# Fitting a nanobody to MlaB

The nanobody covers a largely helical surface of MlaB, the lipid asymmetry maintenance protein of Enterobacteriaceae. Aliphatic and aromatic side chains make up much of this patch, with charged residues at one edge.

Target sequence: MSASLRWARQGETLNLEGVLEEQTLRPLWDARAEVSRDLRYIALQGLERVDTAGLALLVHLVALASSSGQSVTISGVSPSLQTLARLYNLPSGAFPTDGL

Starting nanobody: QVQLQESGGGLVQPGGSLRLSCAASGFSLEFYVMSWVRQAPGEGREWVSSIMALVDITYYADSVKGRFTIARDNVKNTLYLLMDSLKSDDTAVYYCAKDPLFGRLLGGDAYWGQGTQVTVSS

Backbone model:
């Protein structure tokens, strides 16, 4: 079966499920202005896989929401995504999870 | 098929400037970390600069900070390295690379171009 990405907004929370990679991310990229409006939380508990392109998209959504004055928190970050984010040494605030 | 082709190298005097280009095909560089890496004769490869193109987050080695600027044009799917105040130590073959940190971590292939020669000589 083809890998897929699904998402839903519930209030100020964006929930992601499935695979967030180059081959799956385009529909979310196209919806980025809508999904980032009044965004406060991104919940990643449902993500099975994420690659570098997926990480870049998440950083972009945070930046879009922040430019509108919102403070975003990312939750449910997998160990592999934590490792990927640390390896890129992202600037403070670019990938806002609890702790360092 | 992923392909990267560097160009814009040449012979330049110390203090001079060059602009390197890397034409990408087979993927949209916009969604990846792209890097410039260089290799001087008899030496290992040295990371120079990276960009997370989607958000314009840039990274520079200390040896080039303040002199080099990484940039991209998403419409042309092209990565650039603007090199100013060139020194003899900058003499190397310069390569662009797709997602090199990810490939290094997961044992996958970092895609590399064929390189372009930069020679800085008095």
């Amino acid at each position: 079966m083809s890998a897929s990405l699904r998402w839903a907004r519930q209030g100020e929370t964006l929930n992601l499920e499935g695979v967030l990679e180059e081959q799956t991310l385009r529909p979310l990229w196209d919806a980025r202005a809508e999904v980032s409006r009044d965004l406060r939380y991104i919940a990643l508990q449902g993500l099975e896989r994420v690659d570098t392109a997926g990480l870049a998209l998440l950083v972009h959504l945070v930046a879009l929401a922040s430019s509108s004055g919102q403070s975003v928190t990312i939750s449910g970050v997998s160990p592999s995504l934590q490792t990927l984010a640390r390896l890129y040494n992202l600037p403070s605030g670019a990938f806002p999870t609890d702790g360092l | 098929q992923v392909q990267l082709q560097e160009s814009g190298g040449g012979l330049v005097q110390p203090g001079g400037s060059l602009r390197l280009s890397c034409a990408a095909s087979g993927f949209s560089l916009e969604f990846y970390v792209m890097s410039w890496v260089r290799q001087a004769p008899g030496e290992g490869r040295e990371w120079v600069s990276s960009i997370m193109a989607l958000v314009d987050i840039t990274y520079y080695a200390d040896s080039v900070k303040g002199r080099f600027t990484i940039a991209r044009d998403n419409v042309k799917n092209t990565l650039y390295l603007l090199m100013d105040s060139l020194k003899s130590d900058d003499t190397a073959v310069y390569y662009c690379a797709k997602d090199p940190l990810f490939g290094r971590l997961l044992g996958g292939d970092a895609y590399w171009g064929q390189g372009t020669q930069v020679t800085v000589s008095s």

All structures and outcomes here are computational predictions, with no experimental measurements behind them. Numbering is sequential along each chain, and residues belong to the binder unless assigned to the target. Each trial is compared with the parent, the best design up to that point.

## The binding loops and the helical face

Q: What does Tyr32Ser/Leu101Phe do in trial 1?

A: Predicted affinity rises, and both replacements are kept. In CDR1, Tyr32 hydrogen-bonds to target Glu22 and rests against target Ala53, whereas Ser32 only grazes the glutamate. Lys98 now forms a salt bridge with that glutamate, perhaps because serine leaves room. In CDR3, Phe101 meets target Leu87 as leucine did. Elsewhere, Leu54 loses contact with target His60.

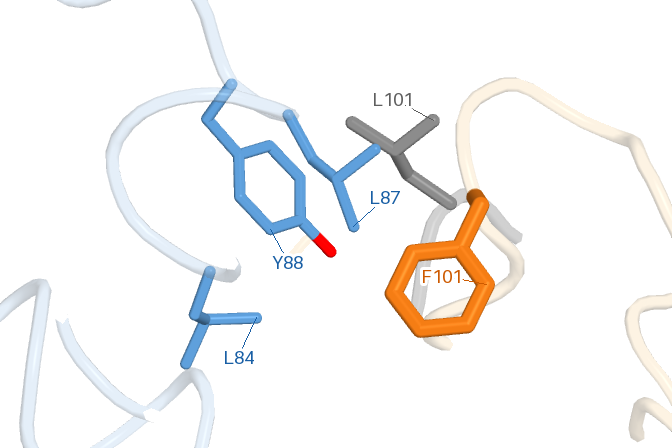
Leu101Phe is shown with the old side chain in gray, the new one in orange, and target Leu84, Leu87 and Tyr88 in blue. In every panel, a dashed line is a polar contact in that particular model; the text counts only contacts that most of the models share.

Q: How does Leu54Tyr/Lys98Asn fare in trial 2?

A: It comes out far behind in the prediction, with no reliable binding pose. The parent's Leu54, in CDR2, nestles against target Trp29, Ala56 and Leu57. Tyrosine may be too bulky there, and neutral asparagine cannot preserve the CDR3 salt bridge to target Glu22.

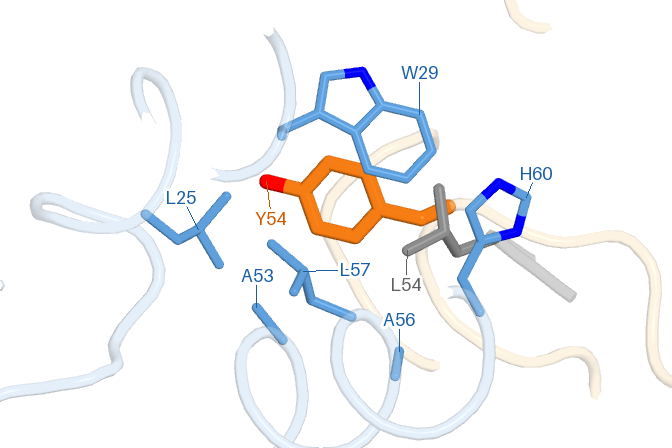
Leu54Tyr appears among target Trp29, Ala56, Leu57 and His60.

Q: What follows from Leu54Asp/Tyr59Phe, both in CDR2, in trial 3?

A: Predicted affinity falls sharply, and the binder's placement becomes uncertain. Aspartate brings charge to a hydrophobic patch, while phenylalanine lacks the hydroxyl that Tyr59 offers to the backbone of target Tyr88. Either could be responsible.

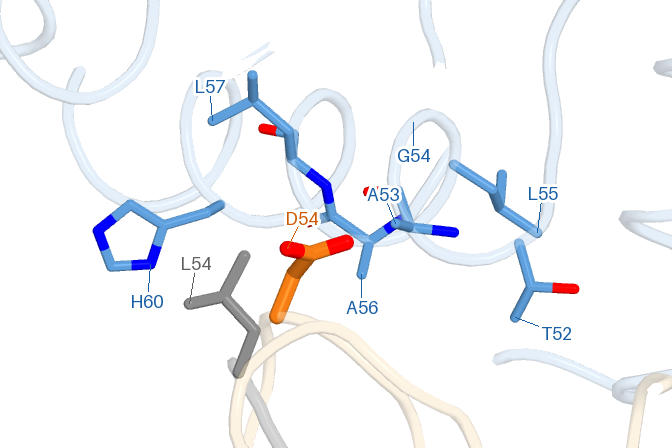
Leu54Asp, laid onto the parent's pose, is shown near target Ala56, Leu57 and His60.

Q: And Glu30Tyr/Val55Ile/Tyr59Leu in trial 4?

A: The modelled interface deteriorates greatly, leaving no dependable pose. In the parent, CDR1's Glu30 skims target Trp29, and CDR2's Val55 lies against target Val59 and His60. Larger residues might crowd these sites, and Leu59 gives up both the ring and the hydroxyl that engage target Tyr88.

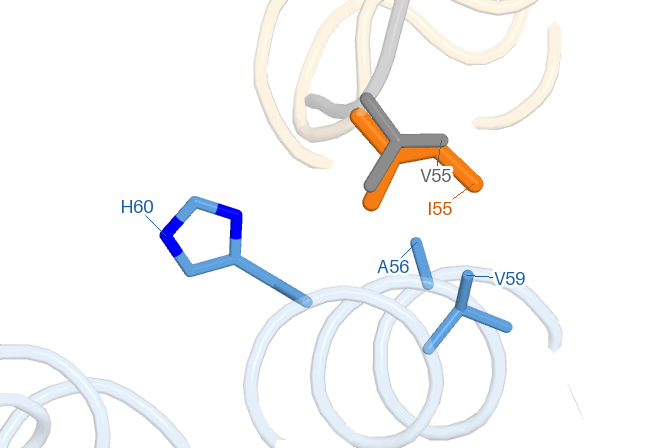
Val55Ile is drawn with target Ala56, Val59 and His60.

Q: What happens with Phe31Glu/Ser32Pro/Phe101Tyr in trial 5?

A: These replacements are expected to reduce affinity greatly, and no convincing complex emerges. CDR1's Phe31 covers target Leu25, Arg26 and Trp29, packing that glutamate is unlikely to reproduce. Proline may also distort that loop, and Tyr101 adds a polar group to a ring that had met target Leu87.

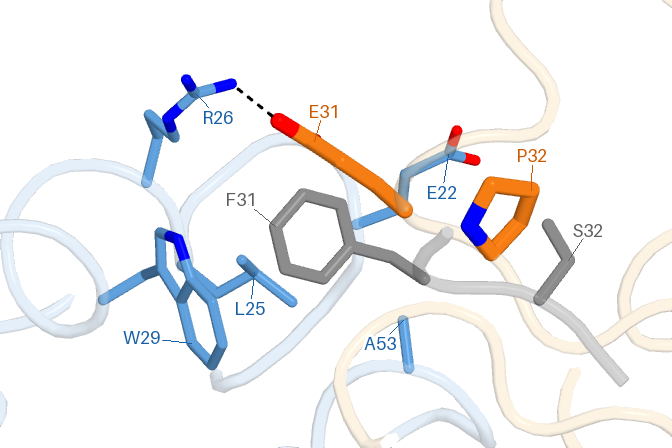
Phe31Glu/Ser32Pro is shown beside target Glu22, Leu25, Arg26 and Trp29.

## The charged edge and the surface around target Tyr88

Q: What does Ser28Asp/Pro100Gly/Phe102Pro do in trial 6?

A: The modelled interface improves, making this the parent. In CDR1, Asp28 trades serine's faint contact with target Glu22 for a salt bridge to target Arg26. In CDR3, position 100 still only brushes target Tyr88, and Pro102 keeps that tyrosine while releasing target Leu87. Phe101 gains target Tyr88, and Leu54 regains target His60. Charge pairing and loop reshaping may both contribute.

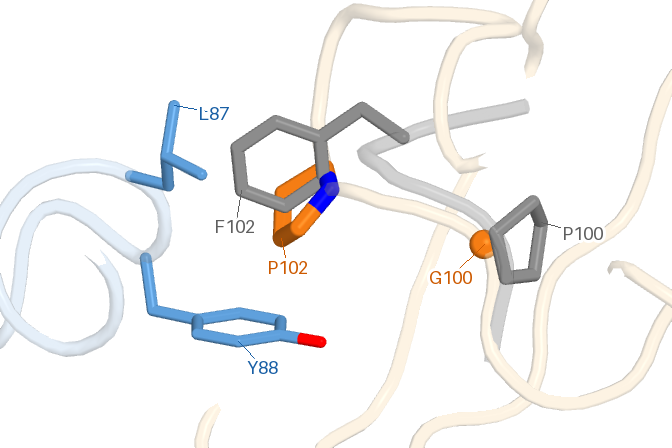
Pro100Gly/Phe102Pro appears with target Leu87 and Tyr88.

Q: How does Leu54Val/Tyr59Arg compare in trial 7?

A: Predicted affinity falls steeply. The shorter Val54 no longer reaches target Leu57. Arg59 hydrogen-bonds to the backbone of target Asn89, abandoning tyrosine's bond and packing with target Tyr88, and Val33 loses target Thr52. The new bond apparently cannot offset these losses.

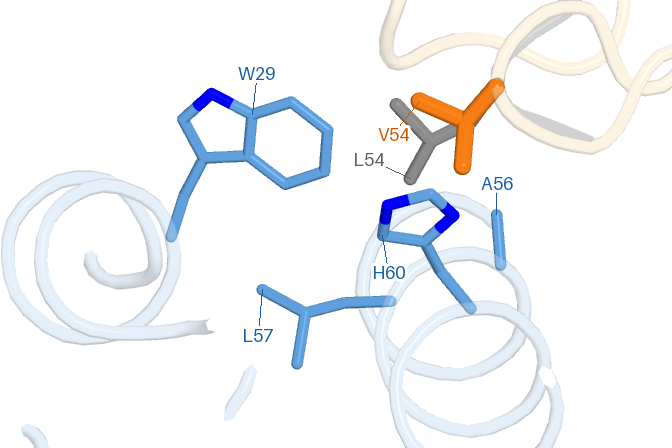
Leu54Val is drawn with target Trp29, Ala56, Leu57 and His60.

Q: What about Glu30Asn/Gly100Phe/Phe101Thr in trial 8?

A: This variant comes out behind in the prediction. Phe100 gains a backbone hydrogen bond to target Tyr88, but Thr101 retains only Leu87 from the target's Leu84, Leu87 and Tyr88 cluster. Asn30 loses a marginal touch on target Trp29, and Asp99 lies near target Glu22. Thinner packing and charge repulsion are plausible costs.

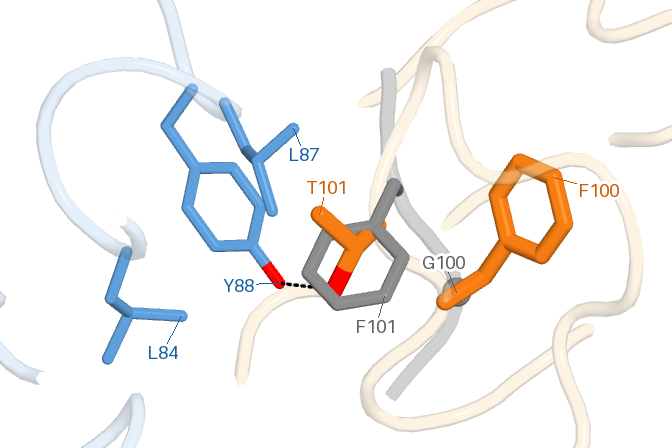
Gly100Phe/Phe101Thr is shown near target Leu84, Leu87 and Tyr88.

Q: Where does Ile57Ala/Lys98Gly lead in trial 9?

A: It is expected to reduce affinity severely, and the binder cannot be placed reliably. Alanine trims the CDR2 side chain that leans on target Pro91. Glycine removes the salt bridge to target Glu22 and may loosen CDR3.

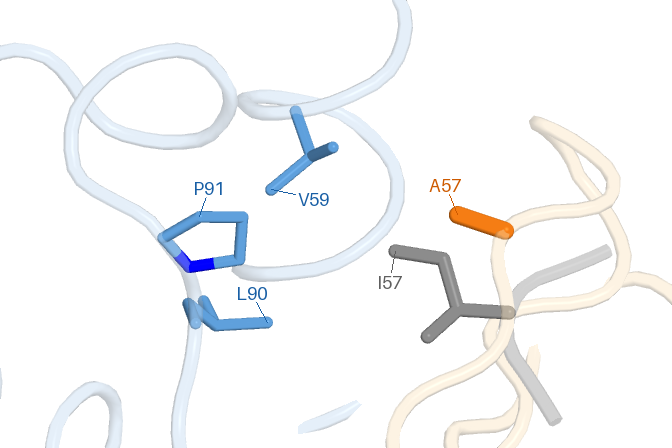
Ile57Ala appears beside target Val59, Leu90 and Pro91.

Q: What is the effect of Val33Ser/Phe101Ile in trial 10?

A: Predicted affinity is about unchanged, so the parent stays. CDR1's Ser33 loses target Thr52 but adds a hydrogen bond to its contact with target Tyr88. Ser32 bonds to target Glu22, and Met52 reaches target Leu55. These gains seem to balance the costs: Ile101 holds only target Leu87, Leu54 loses target His60, Val55 loses target Val59, and Asp99 nears target Glu22.

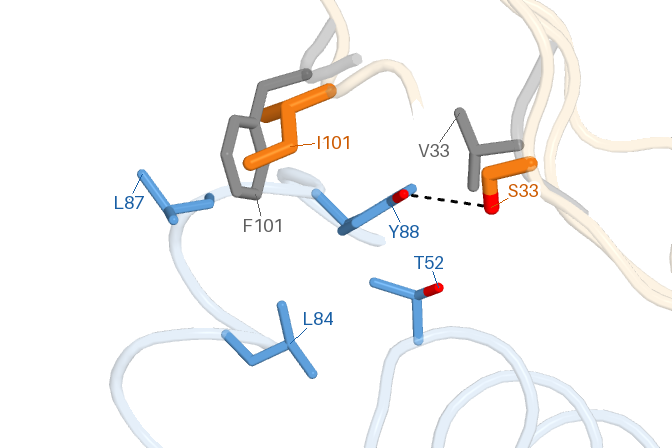
Val33Ser/Phe101Ile is drawn with target Thr52, Leu84, Leu87 and Tyr88.

Q: How does Asp28Thr/Asp99Ile fare in trial 11?

A: The modelled interface deteriorates markedly. Thr28 merely skims target Glu22 and Arg26, and the lost salt bridge is a likely cost. CDR3's Ile99 brushes target Thr52 and Tyr88, where aspartate had no stable contact; its share in the result is unknown.

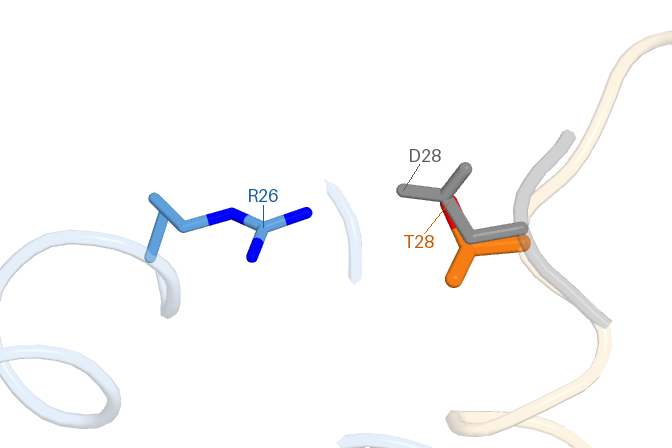
Asp28Thr is shown with target Arg26.

## CDR3 and the neighbouring loops

Q: What does Leu105Ala/Asp109Tyr do in trial 12?

A: The pair is expected to enhance affinity and is carried forward. Neither CDR3 position makes lasting contact with the target, before or after. Gly100 gains a backbone hydrogen bond to target Tyr88, suggesting an indirect effect through loop shape.

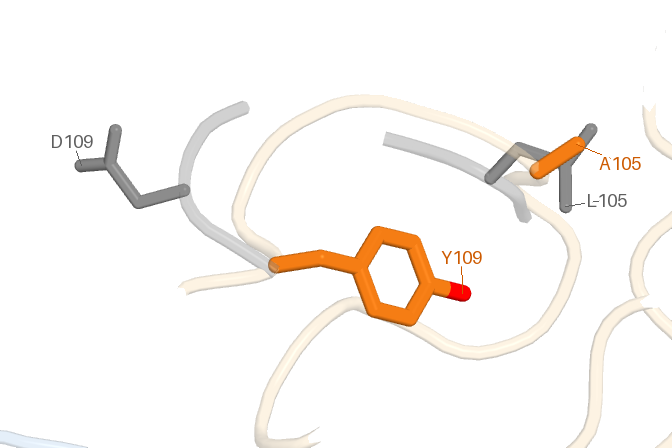
Leu105Ala/Asp109Tyr is shown with no target residue close enough to draw.

Q: And Asp28Pro/Phe101Leu in trial 13?

A: Predicted affinity falls. Pro28 only grazes target Glu22 and Arg26, forfeiting the salt bridge. Leu101 keeps target Leu87 and Tyr88 but misses target Leu84, and Asp99 again approaches the like charge of target Glu22. Each could contribute.

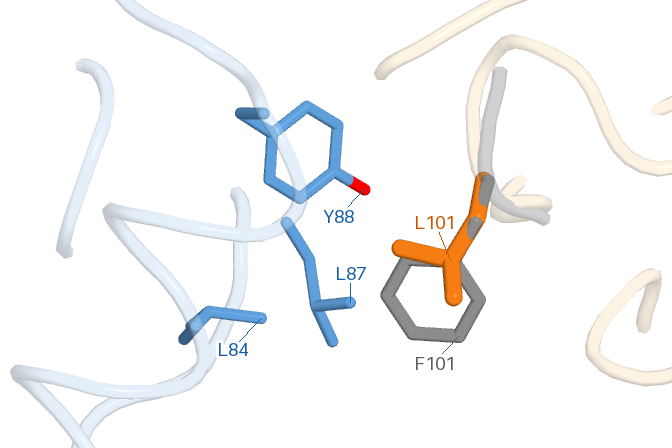
Phe101Leu appears beside target Leu84, Leu87 and Tyr88.

Q: What comes of Phe27Asp/Tyr59Phe in trial 14?

A: It lands far behind in the prediction, without a trustworthy pose. Position 59 again lacks its hydroxyl for the backbone of target Tyr88. Phe27 hardly meets target Glu22, but its ring may support CDR1 from within, a role aspartate would fill poorly.

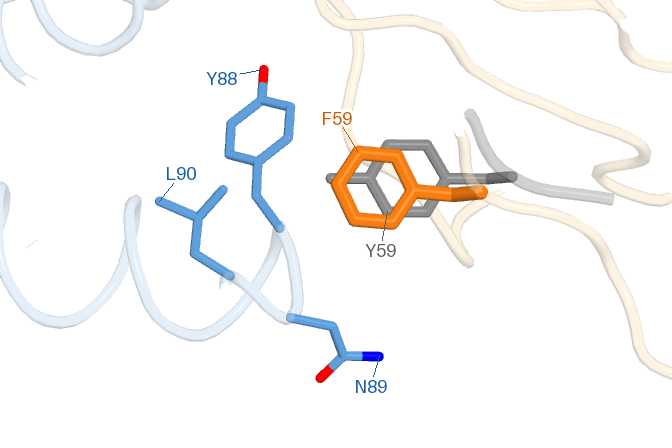
Tyr59Phe is drawn with target Tyr88, Asn89 and Leu90.

Q: How does Phe101Leu/Pro102Phe compare in trial 15?

A: Restoring these starting residues makes predicted affinity fall sharply. Leu101 loses target Leu84 and Tyr88, keeping target Leu87, while Phe102 meets target Tyr88 as proline did. Reduced packing and the loss of proline's rigidity may both matter.

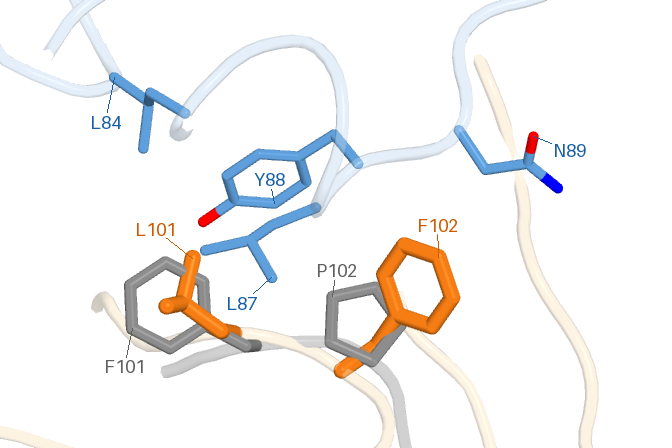
Phe101Leu/Pro102Phe is shown near target Leu84, Leu87, Tyr88 and Asn89.

Q: What happens with Asp99Thr/Leu106Ser, both in CDR3, in trial 16?

A: It comes out ahead in the prediction and becomes the parent. Unlike aspartate, Thr99 lightly touches target Thr52 and Tyr88, while position 106 still has no steady contact. Removing a negative charge near target Glu22 may help. However, Ile99 also removed it in the unsuccessful trial 11, and neither trial isolates this position.

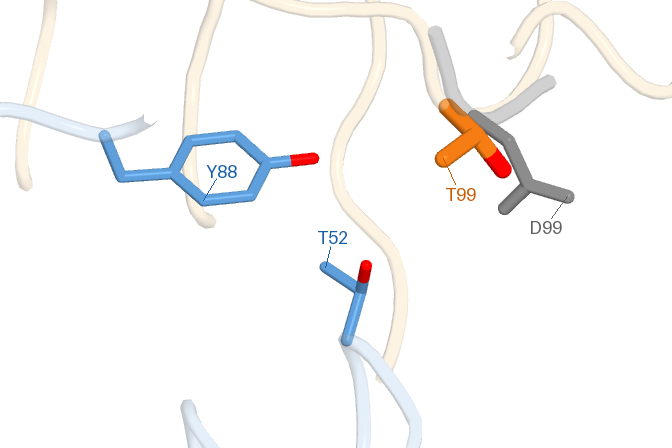
Asp99Thr appears with target Thr52 and Tyr88.

## The whole interface

The best design comes from trial 16 and carries Ser28Asp/Tyr32Ser/Asp99Thr/Pro100Gly/Leu101Phe/Phe102Pro/Leu105Ala/Leu106Ser/Asp109Tyr. It is predicted to be far better than the start, and its interface is modelled with confidence.

Final nanobody: QVQLQESGGGLVQPGGSLRLSCAASGFDLEFSVMSWVRQAPGEGREWVSSIMALVDITYYADSVKGRFTIARDNVKNTLYLLMDSLKSDDTAVYYCAKTGFPGRASGGYAYWGQGTQVTVSS

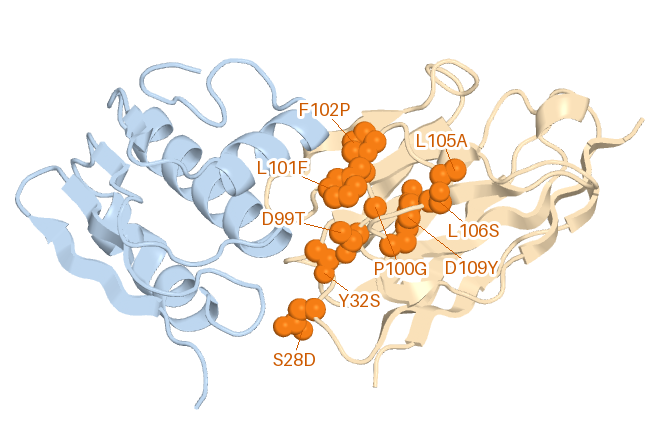
The final complex shows the target in pale blue and the binder in pale orange, with side chains that differ from the start as orange spheres.

The predictions favor a hydrophobic centre. Aromatic Phe31 and aliphatic Leu54 meet the region around target Trp29, supported across the interface by nonpolar Val33, Met52, Val55 and Ile57. At the charged edge, they favor an acid at 28 for target Arg26 and a base at 98 for target Glu22, alongside a small residue at 32.

Around target Tyr88, the favored arrangement has hydrogen bonds from Tyr59 and the Gly100 backbone, a broad phenyl ring at 101, proline at 102 and neutral threonine at 99. A smaller residue at 101 holds level only when accompanied by Val33Ser.

Because replacements always come in groups, these individual preferences are inferences. The predictions argue against breaking either salt bridge, replacing Tyr59, changing the size of Leu54, or putting negative charge at 27, 31 or 54.